The target is a putative PIN family toxin component of a toxin-antitoxin system from Bacteroidota.

Target sequence: MRLILDTNVLVSANIQRSYPYFIVDRVFVDSTLQLCISEELFAEYVEVLNREKFAKFLDFHTRAQALLRDIGTYALKFTPTTKVTLISDEPDNRLLELAETCGADYLVTGNTNDFKMTEYKGTKIVSPKEFFEVLNR

Starting nanobody, numbered sequentially along the chain: QVQLQESGGGLVQAGGSLRLSCAASGSISSDYILGWYRQAPGKQRELVAVIFGGTPDYADSVKGRFTISRDNAKNTVYLQMDSLRPEDTAVYYCNADSIGYSARDYWGQGTQVTVSS

Predicted structure:
């Protein structure tokens, strides 16, 4: 199963032990799950997880650096070649470009309402709670 | 386009209590860190409390005295302030801060809390 994680899922996983945390934790111990990234998405992860505003959460940046190292080591890397302009927020279009390129089964995001659709070319767009329910069927 | 409106400030004697409310207009998703900050005259704005999901965190100076909570149905954040001290005197600001890449933070206009000795 191939999945894409929106950046907000990674941020949430480093703040509290809820569905985003359990999904991120599962990704690195379950060999049936393959996290997919692009160069642009990984650069976005690095930029956002290093924002100073998250210093208010104890040990956030220490956990974030460990997570970035694991993603950089184990994630499947793709180079999207198509342009998507379906959403006004360009970073969200890049998630759909990656999904099409890697044949992702799921796109997990904390902001499903920011997307126009619940499925894009075979990729299901789901909340962390919805995806956790998929994992535990 | 989130707007934040604080209420509940006022004058209170030391040892007293106040409850601040912050009502949000527009949609506040689970992707927002909600918080209270304060600024005393001539001081920098400082963090008081934040809540993300159901998990609160507090500045050391208020831990055990203040409680942040969220009512999702009312789209409202509360700050219960107990055992107030004169050094808690400040303008208190509500903040909603997105954890996403492109989203922006929002601030209320503030509410004055004055603690007399």

Everything said here about structures and binding comes from computational prediction, not measurement.

What happens when the nanobody receives F52V in CDR2 and D97R in CDR3? Predicted binding is greatly reduced, and the starting design remains the parent sequence. F52 rests against target S12, I15 and Q16, while D97 forms a salt bridge with target K53. The candidate cannot be placed reliably, but a smaller side chain and a positive charge facing lysine could both be costly.

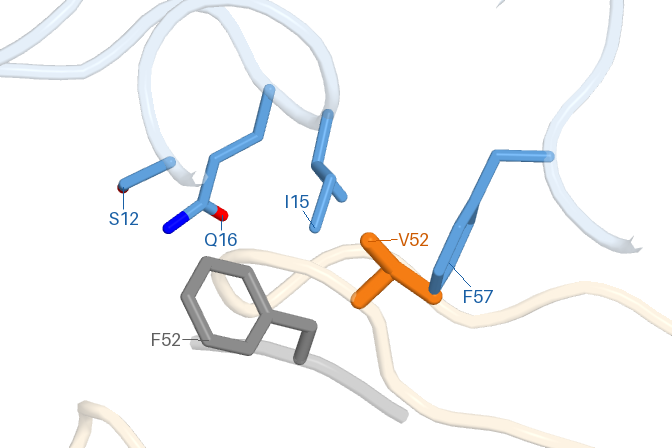
F52V laid onto the earlier pose near target S12, I15, Q16 and F57, with the old side chain gray, the new one orange and target residues blue. Dashes in these pictures mark polar contacts in a single prediction; a bond that most other predictions lack is treated as absent in the text.

How do D57N in CDR2 and A103D in CDR3 fare? Predicted binding is improved, and both enter the parent sequence. A103 has no stable contact, whereas aspartate forms salt bridges with target R51 and K53. Binder position 57 only grazes the target in either form, so the charge pairing is the likelier explanation, though neither substitution is isolated.

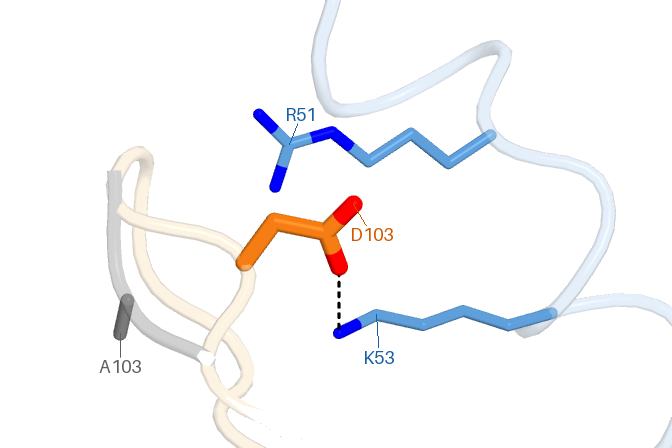
A103D with target R51 and K53, the earlier binder laid onto the candidate's pose.

What about S30Y and D31H, both in CDR1? This candidate comes out behind in the prediction. Tyrosine loses serine's hydrogen bond to the backbone of target G110. Histidine picks up a bond to that backbone and still touches target N111, but gives up aspartate's hydrogen bond and packing with target N8.

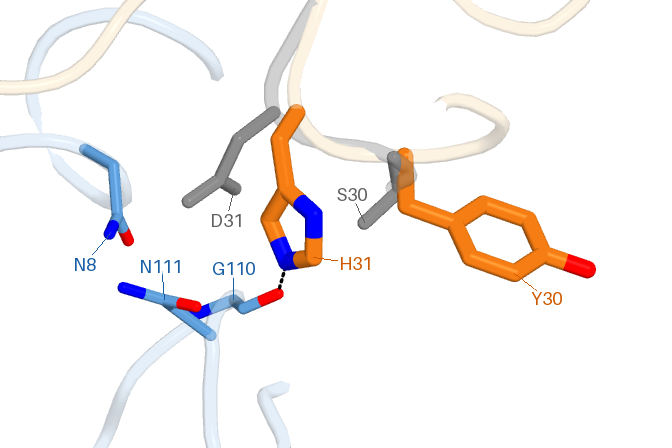
S30Y and D31H with target N8, G110 and N111.

Suppose D31G in CDR1 accompanies Y101M in CDR3: what follows? The pair is predicted to be very harmful, and no reliable binding arrangement emerges. In the parent sequence, D31 meets target N8 and N111, while Y101 lies against target E44, V48 and P91. Removing one side chain and the other's ring plausibly loosens both patches.

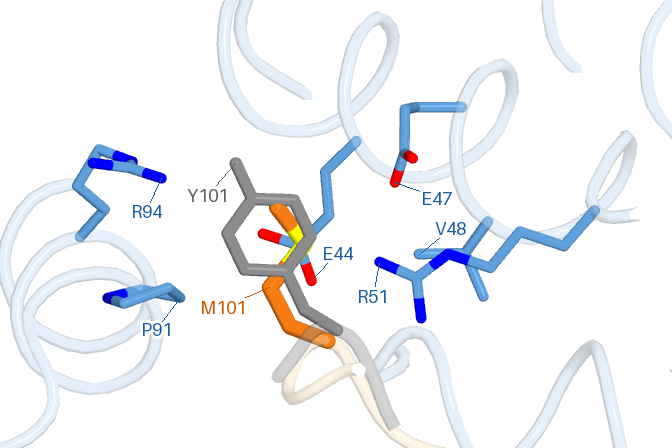
Y101M with target E44, E47, V48, R51, P91 and R94.

How does CDR3 respond to G100A and D103M? The candidate is far inferior by the score. Methionine still lies against target R51 but cannot form salt bridges. Alanine loses glycine's backbone hydrogen bond to that arginine, and binder D31 loses its hold on target N8 and N111, suggesting a wider disturbance.

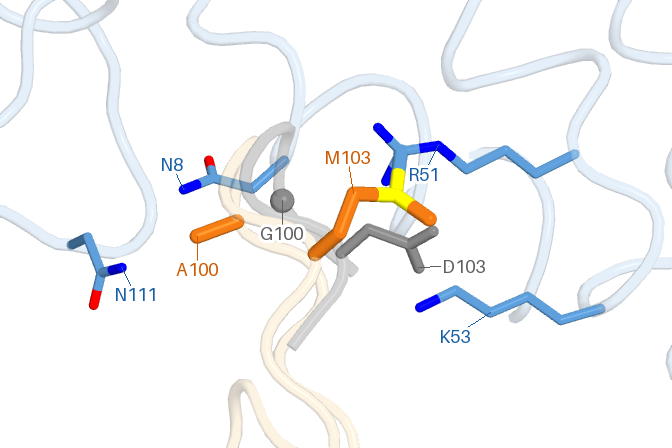
G100A and D103M with target N8, R51, K53 and N111.

What do two CDR3 aspartates, S98D and Y101D, bring? They are predicted to impair binding severely. Binder position 98 keeps its backbone hydrogen bond to target K53, but D101 loses tyrosine's packing and only brushes target R51. Binder G100 also loses its bond to that arginine. A short acid probably suits the patch around target E44 and V48 poorly.

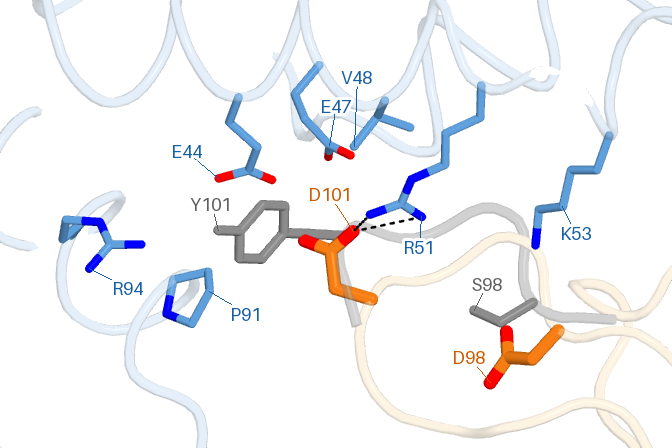
S98D and Y101D with target E44, E47, V48, R51, K53 and P91.

Where do I99A and Y101M, again in CDR3, leave the design? It falls far behind in the prediction. Isoleucine spans target N8, V11, S12 and F54, of which alanine reaches only V11. Methionine retains target E44 and P91 but misses V48, and binder D97 loses its salt bridge to target K53. Thinner packing at both positions may contribute.

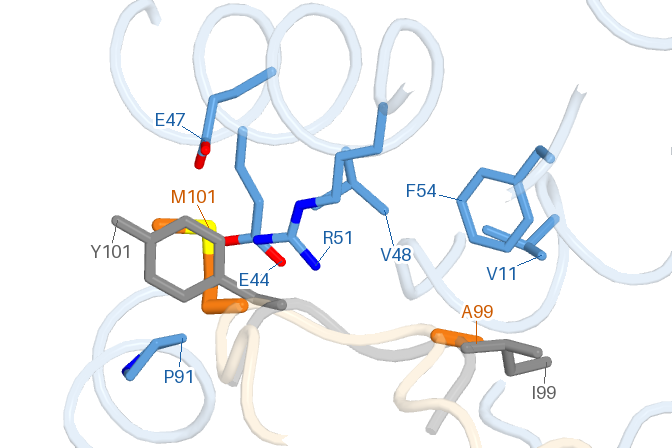
I99A and Y101M with target V11, E44, V48, R51, F54 and P91.

What is the effect of T55I in CDR2 with S102G in CDR3? Predicted binding is sharply reduced. Isoleucine touches target Q16 but lacks the hydroxyl with which threonine can hydrogen-bond. Binder position 102 makes little contact either way, though glycine may loosen the loop. Elsewhere, binder I33, V50 and Y101 lose packing against target F54, K56 and V48, respectively.

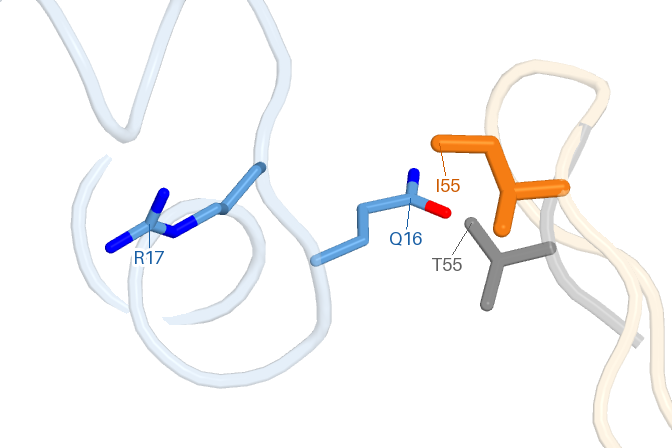
T55I with target Q16 and R17.

Does lengthening two CDR3 acids, through D97E and D103E, matter? The pair is predicted to be helpful and joins the parent sequence. E97 keeps salt bridges to target K53 and K56. E103 keeps the bridge to target K53 but now only leans against R51, while binder F52 gains contact with target F57. These contacts do not clearly explain the gain.

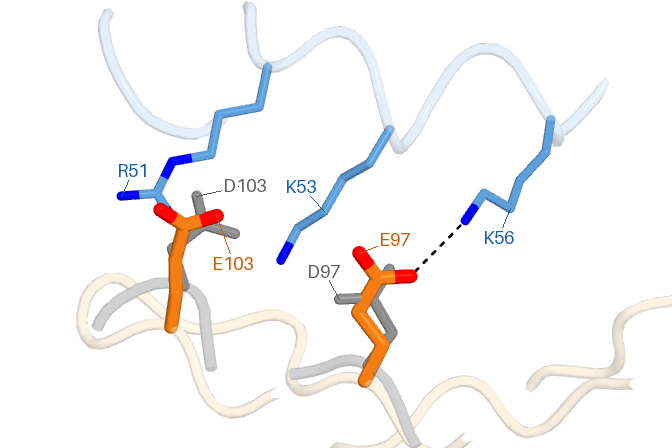
D97E and D103E with target R51, K53 and K56.

What if T55N in CDR2 comes with the CDR3 reversal E97D? Predicted binding is essentially unchanged, and the parent sequence stays. Asparagine hydrogen-bonds to the backbone of target I15, where threonine now makes only glancing contact. The shorter acid keeps its salt bridge to target K53 but loses K56, so gains and losses may cancel.

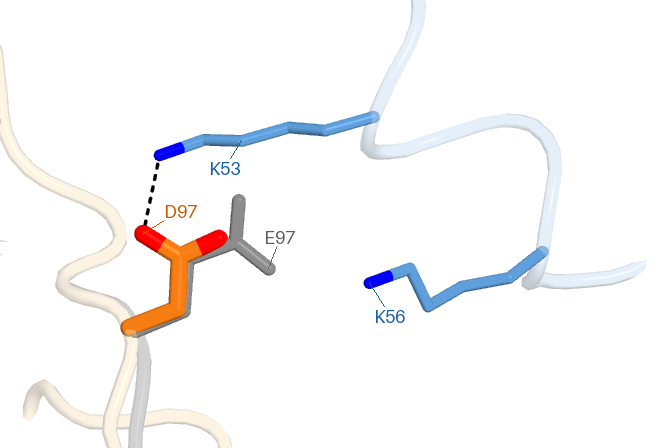
E97D with target K53 and K56.

How does a candidate with I33T in CDR1 and N57D in CDR2 compare? It is much inferior by the score. Isoleucine contacts two target rings, F54 and F57, while the smaller, more polar threonine keeps only the latter. Aspartate loses asparagine's hydrogen bond to the backbone of target K56. Either loss could matter.

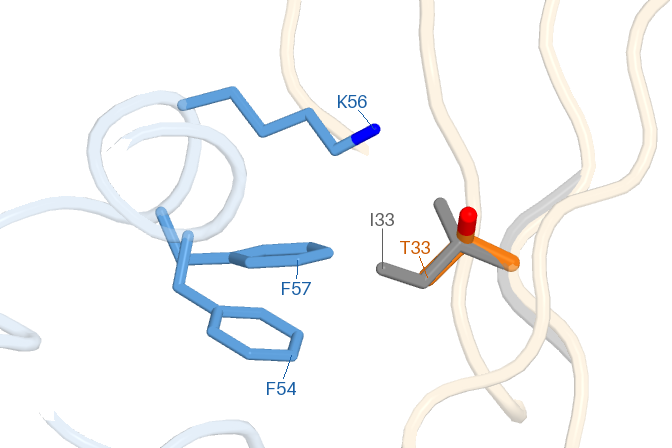
I33T with target F54, K56 and F57.

What comes of E97D and Y101F in CDR3? They are predicted to be harmless, though neither is carried forward. Aspartate again loses the bridge to target K56. Phenylalanine preserves the packing against target E44, V48 and P91 and the backbone bond to target R51, suggesting that tyrosine's hydroxyl is dispensable.

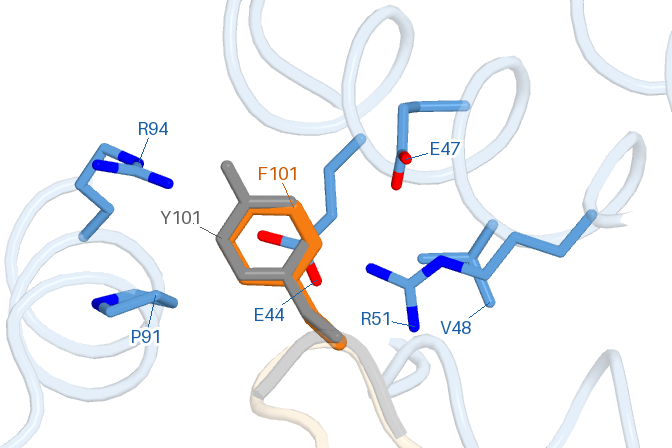
Y101F with target E44, E47, V48, R51, P91 and R94.

And the neighboring CDR3 substitutions G100D and Y101S? Predicted binding is greatly reduced. Serine only skims the surface that tyrosine covers. D100 trades the backbone bond to target R51 for a hydrogen bond to target N111, and sits near target D114, where repulsion is likely. Binder E97 and E103 both lose their bridges to target K53.

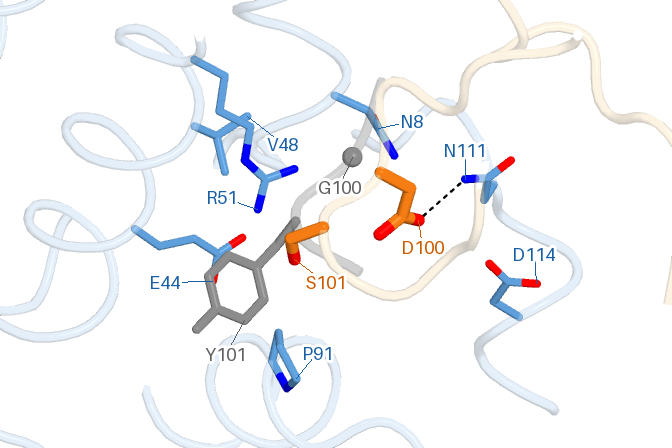
G100D and Y101S with target E44, V48, R51, P91, N111 and D114.

How does I33L in CDR1 do alongside E97D in CDR3? The candidate comes out behind in the prediction. Leucine, like threonine, keeps target F57 but loses F54, and aspartate bridges only to target K53. Since E97D is tolerated in two other pairings, leucine's different branching is the likelier cause.

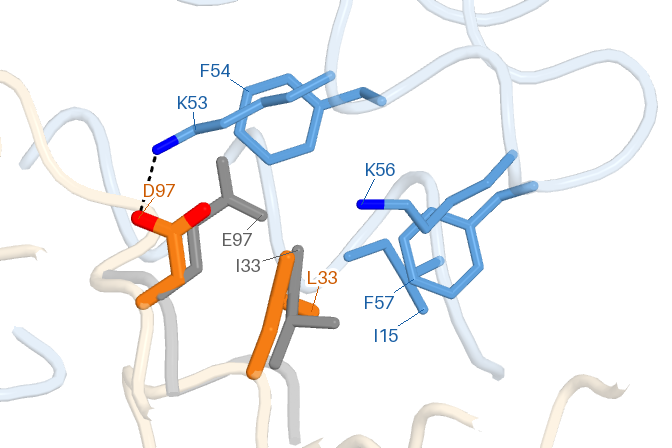
I33L and E97D with target I15, K53, F54, K56 and F57.

What if E97D is instead paired with Y101N in CDR3? This is predicted to impair binding heavily. The contacts offer little explanation: asparagine keeps tyrosine's partners and adds a hydrogen bond to target R51. Binder D97 again misses target K56, and binder E103 switches its bridge from target K53 to R51. Comparison with the Y101F candidate, which shares E97D, points to the missing aromatic ring.

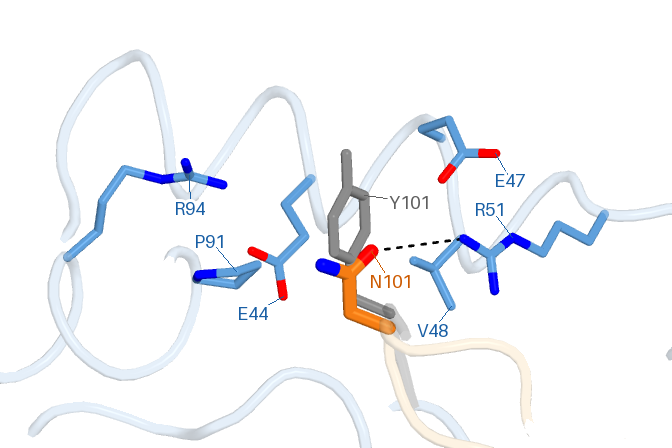
Y101N with target E44, E47, V48, R51, P91 and R94.

What results from D31L in CDR1 and G53Q in CDR2? The candidate is superior by the score, and both substitutions are kept. D31 by now rests only against target G110, while leucine also covers target N8 and N111. Glutamine hydrogen-bonds to target Q16, which glycine scarcely reaches, and binder T55 bonds to it too. Together these gains seem to outweigh losses that include the bond from binder framework Y37 to target K56.

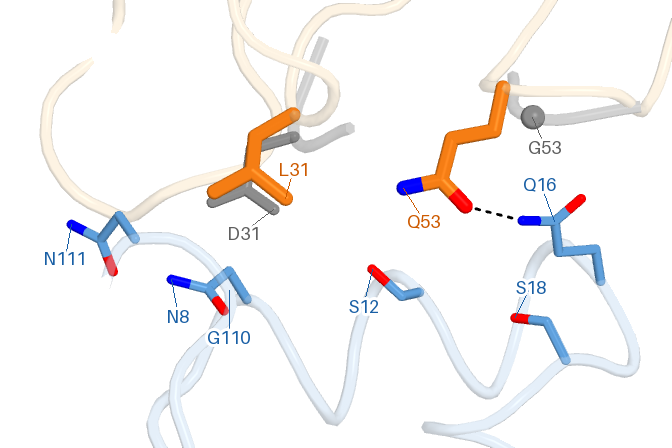
D31L and G53Q with target N8, S12, Q16, S18, G110 and N111.

The best design carries D31L, G53Q, D57N, D97E and A103E. It comes out far ahead of the start in the prediction, with a confidently modelled interface.

Final sequence: QVQLQESGGGLVQAGGSLRLSCAASGSISSLYILGWYRQAPGKQRELVAVIFQGTPNYADSVKGRFTISRDNAKNTVYLQMDSLRPEDTAVYYCNAESIGYSERDYWGQGTQVTVSS

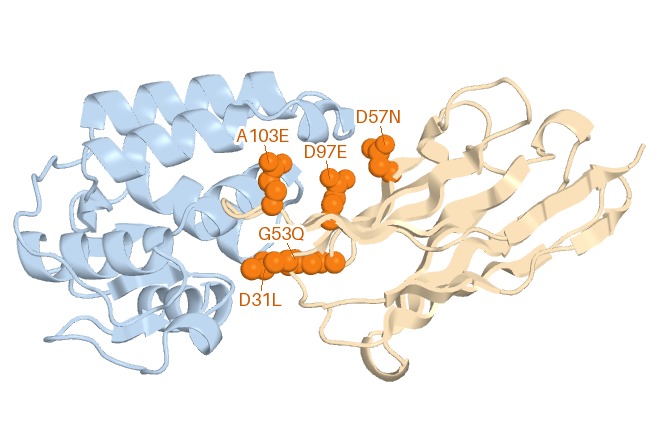
The final complex, with the target pale blue, the binder pale orange and side chains that differ from the start as orange spheres.

Against this target, the predictions favor a CDR3 that combines packing with well-placed negative charge. That means an aromatic ring at binder position 101 against target E44, V48 and P91, isoleucine at 99 against target V11 and F54, and glycine at 100 with its backbone bonded to target R51. Acids at binder positions 97 and 103, glutamates in the best design, complement target R51, K53 and K56.

In the other loops, the favored binder has I33 against target F54 and F57, F52 against target S12, I15 and Q16, and hydrogen-bonding side chains at 53 and 55 for target Q16. Binder L31 and N57 also belong to it, although each arrives with a partner and cannot be credited alone. The predictions argue against losing the ring at binder position 101, shrinking 52 or 99, reshaping 33, enlarging 100, making 55 nonpolar, or removing the negative charge at 97 or 103.